# Fitting a minibinder to a surface of helices and strands

On the nascent polypeptide-associated complex protein from Desulfurococcaceae, a helical stretch near the N-terminus lies beside a set of beta strands. Together they present a surface rich in leucine, methionine and other nonpolar side chains, with a few polar and charged groups alongside. An 86-residue helical minibinder was modelled over this surface, and its variants were each compared with the best design so far, called the baseline. All structures and binding effects here were computed, and none was measured in an experiment.

Target sequence: MIPGLSPRDLKKMLKRMGINVVEIDNVEKVIIVTRDKEITIIEPQVMLFDAGKQKIYQIVAEEVEEEKRALGEEKEEIEISEEDVLFVAEQAGVSPDEAREALIKAKGDLAEAILLLKEEKKN

Starting binder: SPSAFERWIEEEMKKYPPSEKLREQMEGLLENLRDARRRYAETGDDDDEIKINVLRFLLFFLIQIVKEAAASGGGSAEAAAEEELA

Co-folded model of the target and the binder:
Amino acid sequence: MIPGLSPRDLKKMLKRMGINVVEIDNVEKVIIVTRDKEITIIEPQVMLFDAGKQKIYQIVAEEVEEEKRALGEEKEEIEISEEDVLFVAEQAGVSPDEAREALIKAKGDLAEAILLLKEEKKN
Amino acid sequence: SPSAFERWIEEEMKKYPPSEKLREQMEGLLENLRDARRRYAETGDDDDEIKINVLRFLLFFLIQIVKEAAASGGGSAEAAAEEELA
């Protein structure tokens, strides 16, 4: 029988080993950016294990959004506002997601995006 | 039933055996981890969630100490861990 250790007892054990445990409160999000994707973790629980020379962040997540990074030239050069997406969607009678894809293809040109979508619907 | 993390710890302990005393301490920590996981699954108590997270880190940290001792042939960090866990 090993009696159940409290979180305080465990933190004390780590402290004696040179590791401070810090709960980081009120985290709105954590963003992990890799070469090919961006992971956004919404309101995670975050604990820091601080060993002085190394800091280890433990993240416990319930809401995670992943977004592929179409690296290279498609980032900020395509100035697509949500207003533009909704306008194109309305004009072409398509979903916002379809309108966004058309705007990306059209490099932010509203008229071209609408034209592309209307061509697709006729077929 | 052990989680994938607990199985990983047990396999690492076979590859890099800790001292007899540290092994017993680590087995106790694994039992505490399993108990906390069981309680958390039943109740969702925040204290059990914190305990799970800290126990996982502690076990991972101890494995690194054991692996380092095997690579260097020294056991001073291992002995220090035994003392602190006692």
């Amino acid at each position: 029988m090993i009696p159940g250790l409290s979180p305080r007892d465990l933190k004390k054990m780590l402290k004696r080993m040179g590791i401070n445990v810090v709960e980081i409160d009120n985290v709105e999000k954590v963003i992990i950016v890799t070469r090919d994707k961006e992971i956004t973790i919404i309101e995670p629980q975050v604990m820091l294990f601080d060993a002085g020379k190394q800091k280890i962040y433990q993240i416990v997540a319930e809401e995670v959004e992943e977004e592929k990074r179409a690296l290279g030239e498609e980032k900020e050069e395509i100035e697509i506002s949500e207003e533009d997406v909704l306008f194109v969607a309305e004009q072409a009678g398509v979903s916002p997601d379809e309108a966004r894809e058309a705007l990306i293809k059209a490099k932010g040109d509203l008229a071209e995006a609408i034209l592309l979508l209307k061509e697709e619907k006729k077929n | 039933s052990p989680s994938a993390f607990e199985r990983w710890i047990e396999e690492e302990m076979k590859k890099y055996p800790p001292s007899e005393k540290l092994r017993e301490q680590m087995e106790g920590l694994l039992e505490n981890l399993r108990d906390a996981r069981r309680r958390y699954a039943e109740t969702g108590d925040d204290d059990d969630e914190i305990k799970i997270n800290v126990l996982r880190f502690l076990l991972f940290f101890l494995i690194q100490i054991v692996k380092e001792a095997a690579a260097s042939g020294g056991g001073s960090a291992e002995a220090a861990a035994e003392e602190e866990l006692a």

In the starting model, the binder's third helix ran across the target's helical stretch and strands, while the end of its fourth helix rested against target R16 and M17.

## The third helix and the end of the fourth

Trial 1 combined N32S, K51Y and L85Y in the binder, and predicted affinity fell sharply. Binder K51 had hydrogen-bonded to the backbone of target L5 and leaned on target L10. Binder L85 had rested on target M17, while binder N32 only grazed target I2 and L5. The variant could not be placed reliably on the target. Bulky tyrosines may have fitted poorly where the lysine and leucine had been, but no single edit could be blamed.

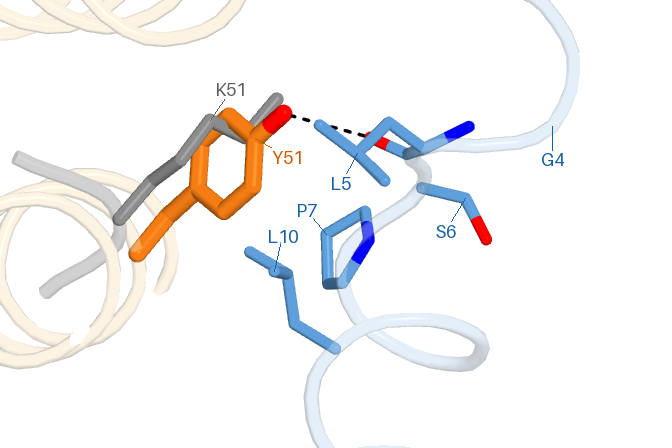
Binder edit K51Y near target L5, P7 and L10, with the old side chain in gray, the new one in orange and target residues in blue. The close-ups each come from a single predicted structure, whose polar contacts are dashed; some don't hold up in repeat predictions, and the text doesn't count them.

Trial 2 made one edit, V54A, which was computed to be unfavorable. In the baseline, this third-helix valine touched both L10 in the target's helical stretch and M47 on a target strand. The alanine variant gave no trustworthy model of the complex, but its lone methyl group probably left the nonpolar space between those residues underfilled.

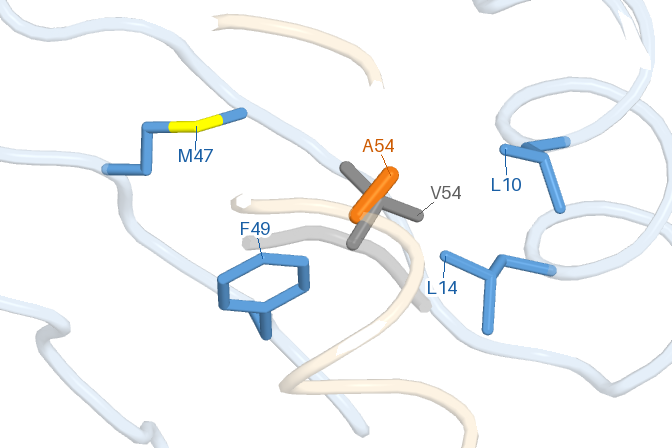
Binder edit V54A among target L10, L14, M47 and F49.

Trial 3 paired E84D with L85Y in the fourth helix and was predicted to be severely damaging. Binder E84 had lain against target R16 and M17, forming a salt bridge and a backbone hydrogen bond with the arginine. Where the new side chains would sit remained uncertain. L85Y had now appeared in two large losses, which cast suspicion on a tyrosine beside target M17 without isolating its effect.

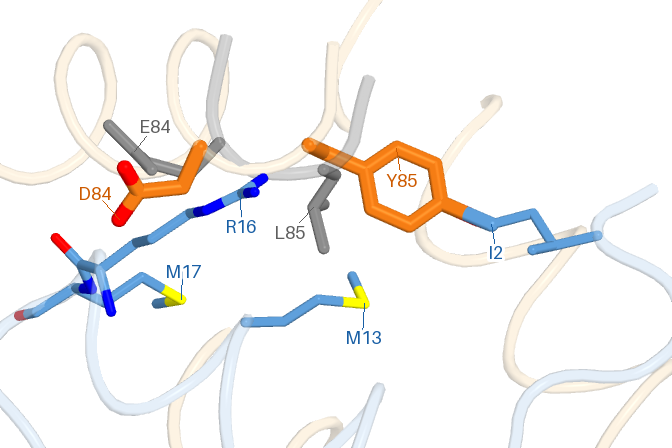
Binder edits E84D and L85Y beside target M13, R16 and M17.

With I50L, F57Q and F61L, trial 4 was predicted to bind more weakly. Binder I50 had touched target P7, and binder F61 had covered target M17 and I19. Binder F57 had reached across target L14, I19, F49 and I56. No dependable arrangement emerged for the variant, although putting a polar glutamine into that oily cluster was a plausible cost.

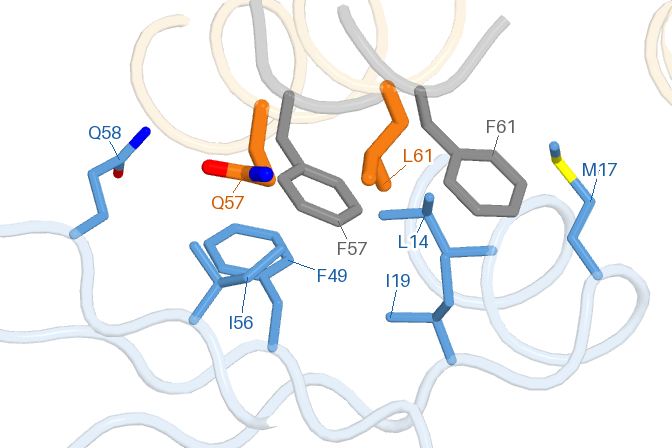
Binder edits F57Q and F61L with target L14, M17, I19, F49 and I56.

Trial 5, E49L with L58N, was far inferior by the score. Binder E49 had made a hydrogen bond to target Q45, and binder L58 had nestled against target L14 and M17. The new contacts could not be established. Burying an asparagine amide without hydrogen-bond partners is generally costly, so L58N was the likelier cause on chemical grounds. The starting design remained the baseline.

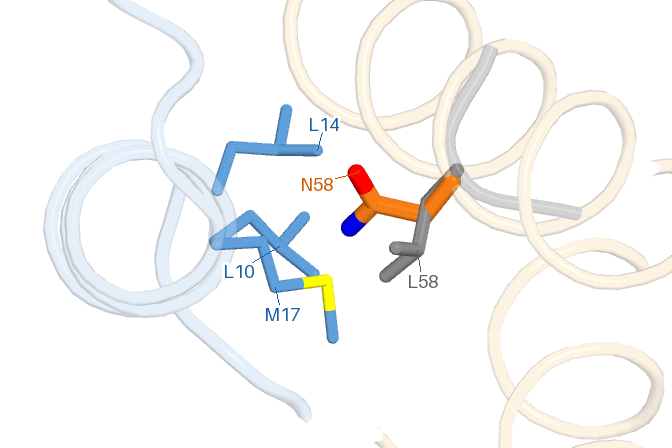
Binder edit L58N, overlaid on the earlier design's pose, near target L10, L14 and M17.

## Where the target's strands meet its helical stretch

Trial 6 introduced D47E and N53M, and predicted affinity rose. Binder position 47 only brushed target P7, before and after. At binder position 53, asparagine had contacted just target Q58, whereas methionine kept the backbone hydrogen bond to Q58 and lay across target Q45, M47, Q58 and V60. Nearby, binder E49 settled against target Q45 and binder I50 reached target E23.

A long, flexible, nonpolar side chain appeared to suit this strand surface, though the pairing left the credit shared. Both edits were carried into the new baseline.

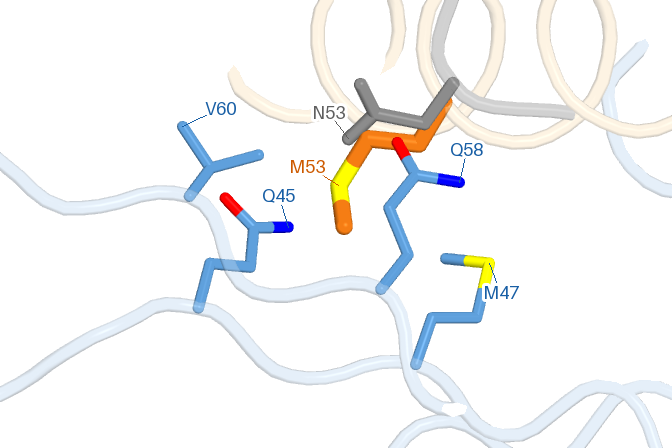
Binder edit N53M with target Q45, M47, Q58 and V60.

Trial 7 tested N32Q and F57V, a pair predicted to be damaging. In the current baseline, N32 on the binder's second helix hydrogen-bonded to the backbone of target I2 and L5. Glutamine gave up those bonds and simply rested on target M1 and L5. Valine at binder position 57 kept target F49 and I56 but no longer reached L14 or I19. Binder V54 picked up contacts, while binder E49 and M53 lost their packing against target Q45. Either edit could have caused the decline.

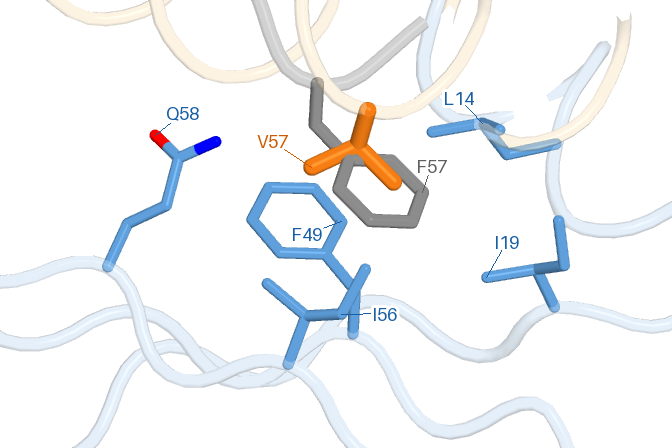
Binder edit F57V facing target L14, I19, F49 and I56.

Trial 8 brought together I50N and F57Y and was computed to be unfavorable. Tyrosine touched the same target residues as phenylalanine had. Asparagine at binder position 50 stayed against target P7 but lost target E23. This hinted that exchanging isoleucine for a small polar side chain was the problem, although a cost from the tyrosine hydroxyl could not be excluded.

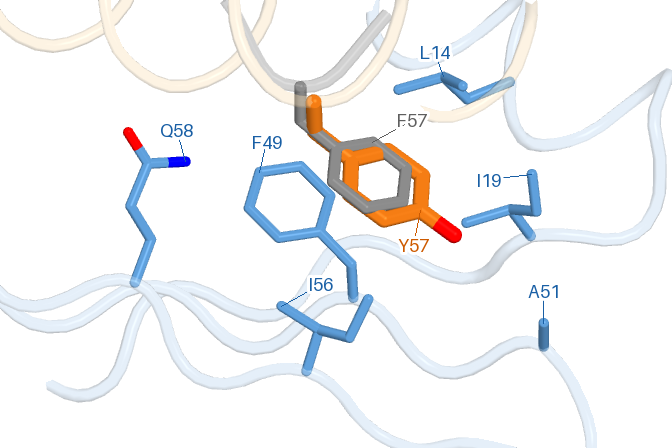
Binder edit F57Y among target L14, I19, F49, A51 and I56.

Trial 9 consisted of V54L alone and was predicted to bind more tightly. Leucine retained the valine's contacts with target L10 and M47 and extended to target P7, K11, V21 and F49, spanning the helical stretch and the strands. Alanine had lowered predicted affinity here and leucine raised it, which suggested a pocket with more room than valine could fill. V54L joined the baseline.

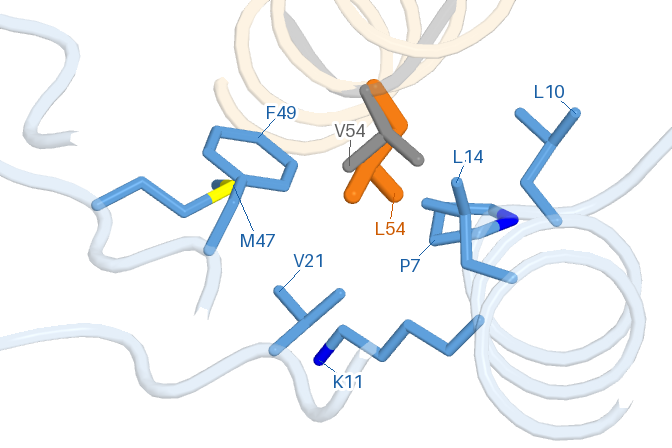
Binder edit V54L surrounded by target P7, L10, K11, V21, M47 and F49.

In trial 10, M53I and F57Q were made together, and predicted affinity fell. Isoleucine touched target F49 and Q58 but lost Q45, M47 and V60, along with the backbone hydrogen bond to Q58. Glutamine at binder position 57, like valine before it, held target F49 and I56 while letting go of L14 and I19. Contacts gained by neighbouring binder residues apparently did not make up for the thinner coverage.

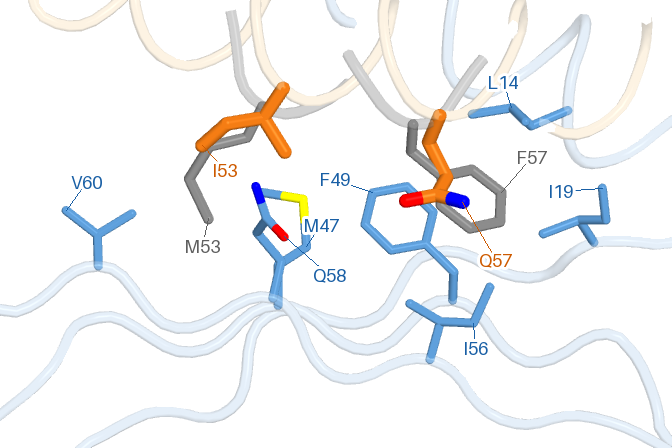
Binder edits M53I and F57Q with target L14, I19, M47, F49, I56, Q58 and V60.

## The rim of the interface

Trial 11 tried F61L by itself, and the edit was predicted to be tolerated, with essentially no change. Leucine kept the contact with target M17 and dropped the one with target I19. An aromatic ring therefore seemed dispensable at binder position 61, which pointed toward the other edits as the source of the loss in trial 4. The baseline kept F61.

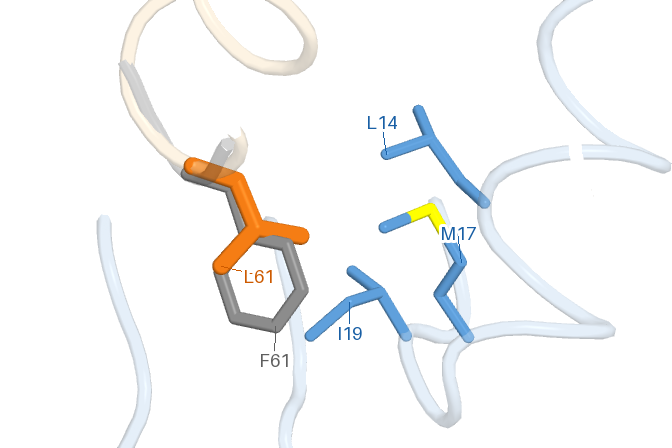
Binder edit F61L beside target L14, M17 and I19.

Trial 12 combined E49L, F60W and E84A and was predicted to be advantageous. Binder F60 had made no consistent contact, but the larger tryptophan reached target I56. Leucine at binder position 49 lay against target Q45 as glutamate had. Alanine at binder position 84 lost the salt bridge to target R16, yet still touched R16 and M17 and kept the backbone hydrogen bond, which does not require a charged side chain.

Elsewhere, binder L62 met target M17, binder L85 met target M13, and the backbone of binder A86 hydrogen-bonded to target R16. Binder K51 lost its bond to target L5. The gain could not be assigned to one edit, and all three were carried forward. The presence of E49L here also strengthened the case against L58N in trial 5.

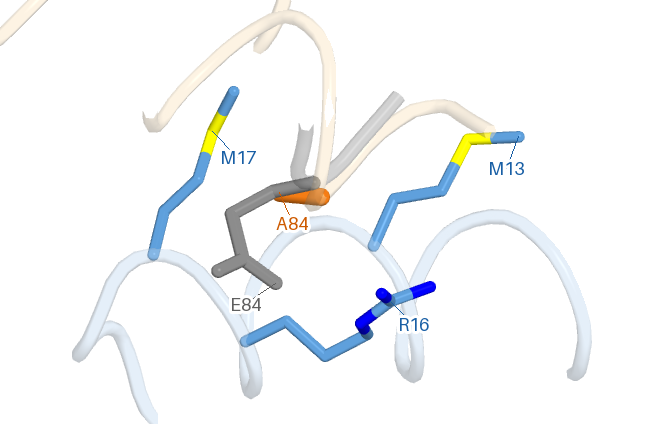
Binder edit E84A next to target M13, R16 and M17.

Trial 13, with E24S, Q25M and R56K, left predicted affinity about level. On the binder's second helix, the serine came within grazing distance of target M1, and the methionine made firmer contact with target I2 than glutamine had. At binder position 56, lysine skimmed target Q58 just as arginine did. Extra contact with the target's N-terminal tip seemed to add little, and none of these edits was kept.

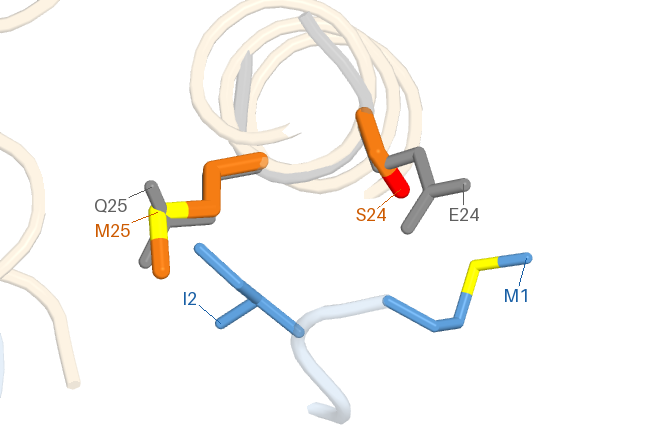
Binder edits Q25M and E24S near target M1 and I2.

## The strand-facing side of the third helix

Trial 14 made the edits M53Q, F57V and E83D and was inferior by the score. Of the methionine's partners, glutamine retained only target Q58, and without the backbone hydrogen bond. Valine touched only target F49. Binder position 83 went from no lasting contact to a faint one with target R16. Binder F61 gained target A51 and I56, but binder L49 and L54 lost target Q45 and M47, respectively. Reduced nonpolar packing in the middle of the interface was the most likely explanation.

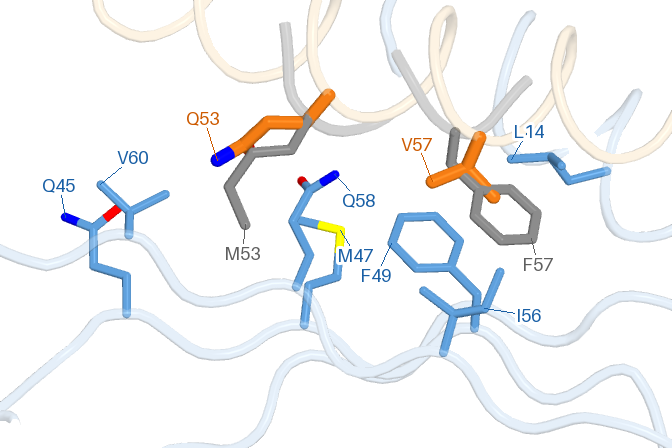
Binder edits M53Q and F57V with target L14, Q45, M47, F49, I56, Q58 and V60.

Trial 15 applied M53N alone, restoring the starting residue, and was predicted to bind more weakly. Asparagine preserved the backbone hydrogen bond to target Q58 and touched target M47 and Q58, but fell short of Q45 and V60. This comparison isolated the benefit of methionine, which probably came from its reach and nonpolar surface. The branched isoleucine and polar glutamine had also covered less of these strands.

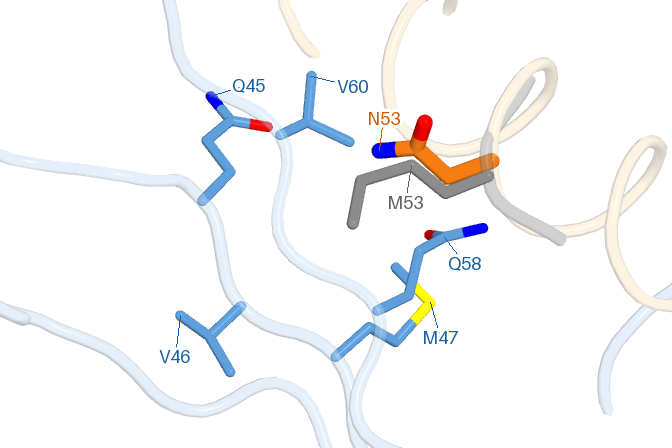
Binder edit M53N facing target Q45, M47, Q58 and V60.

Trial 16 grouped E24D, F57Y and E83N and was computed to be roughly neutral. Binder position 24 still had no stable contact, and the new asparagine only brushed target R16. Tyrosine again matched the phenylalanine's contacts with target L14, I19, F49 and I56. Either ring thus appeared acceptable, making I50N the more probable source of the loss in trial 8. The baseline was unchanged.

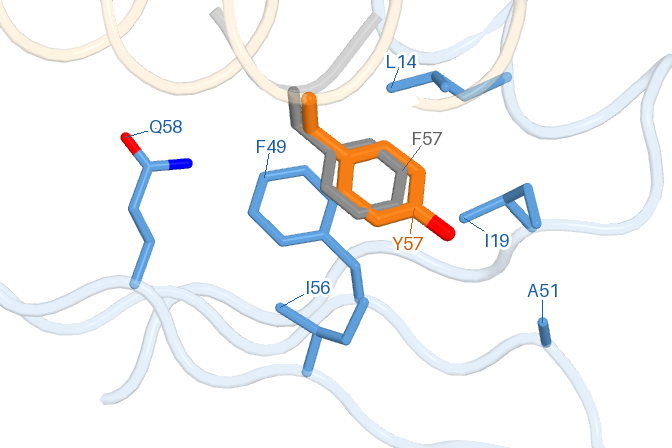
Binder edit F57Y alongside target L14, I19, F49, A51, I56 and Q58.

## The whole interface

The best design overall came from trial 12. It carried D47E, E49L, N53M, V54L, F60W and E84A, had a confidently modelled interface, and was far superior to the start by the score.

Final binder: SPSAFERWIEEEMKKYPPSEKLREQMEGLLENLRDARRRYAETGDDEDLIKIMLLRFLLWFLIQIVKEAAASGGGSAEAAAEEALA

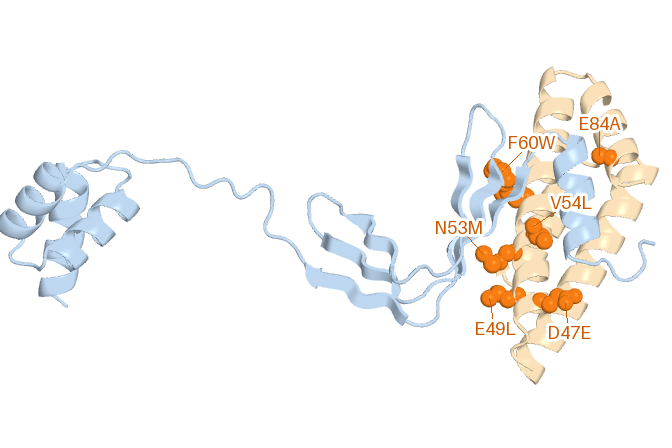
The final complex, with the target in pale blue, the binder in pale orange and side chains that differ from the start as orange spheres.

For this target, the predictions favored a broad nonpolar face on the binder's third helix: methionine at 53 to stretch across the strands, leucine at 54 to fill the space between helix and strands, and phenylalanine or tyrosine at 57 to span target L14, I19, F49 and I56. Less direct evidence supported keeping binder I50, L58 and L85, as well as N32 with its hydrogen bonds to the target backbone. At the binder's rim, leucine served about as well as phenylalanine at 61, and L49, W60 and A84 were favored as a group, even without the salt bridge to target R16.

The clearest things to avoid in the binder were alanine at 54 and asparagine at 53, each computed to be unfavorable on its own. The predictions also went against combinations that removed the ring at 57, put isoleucine or glutamine at 53, placed asparagine at 50 or 58, or introduced tyrosine at 85.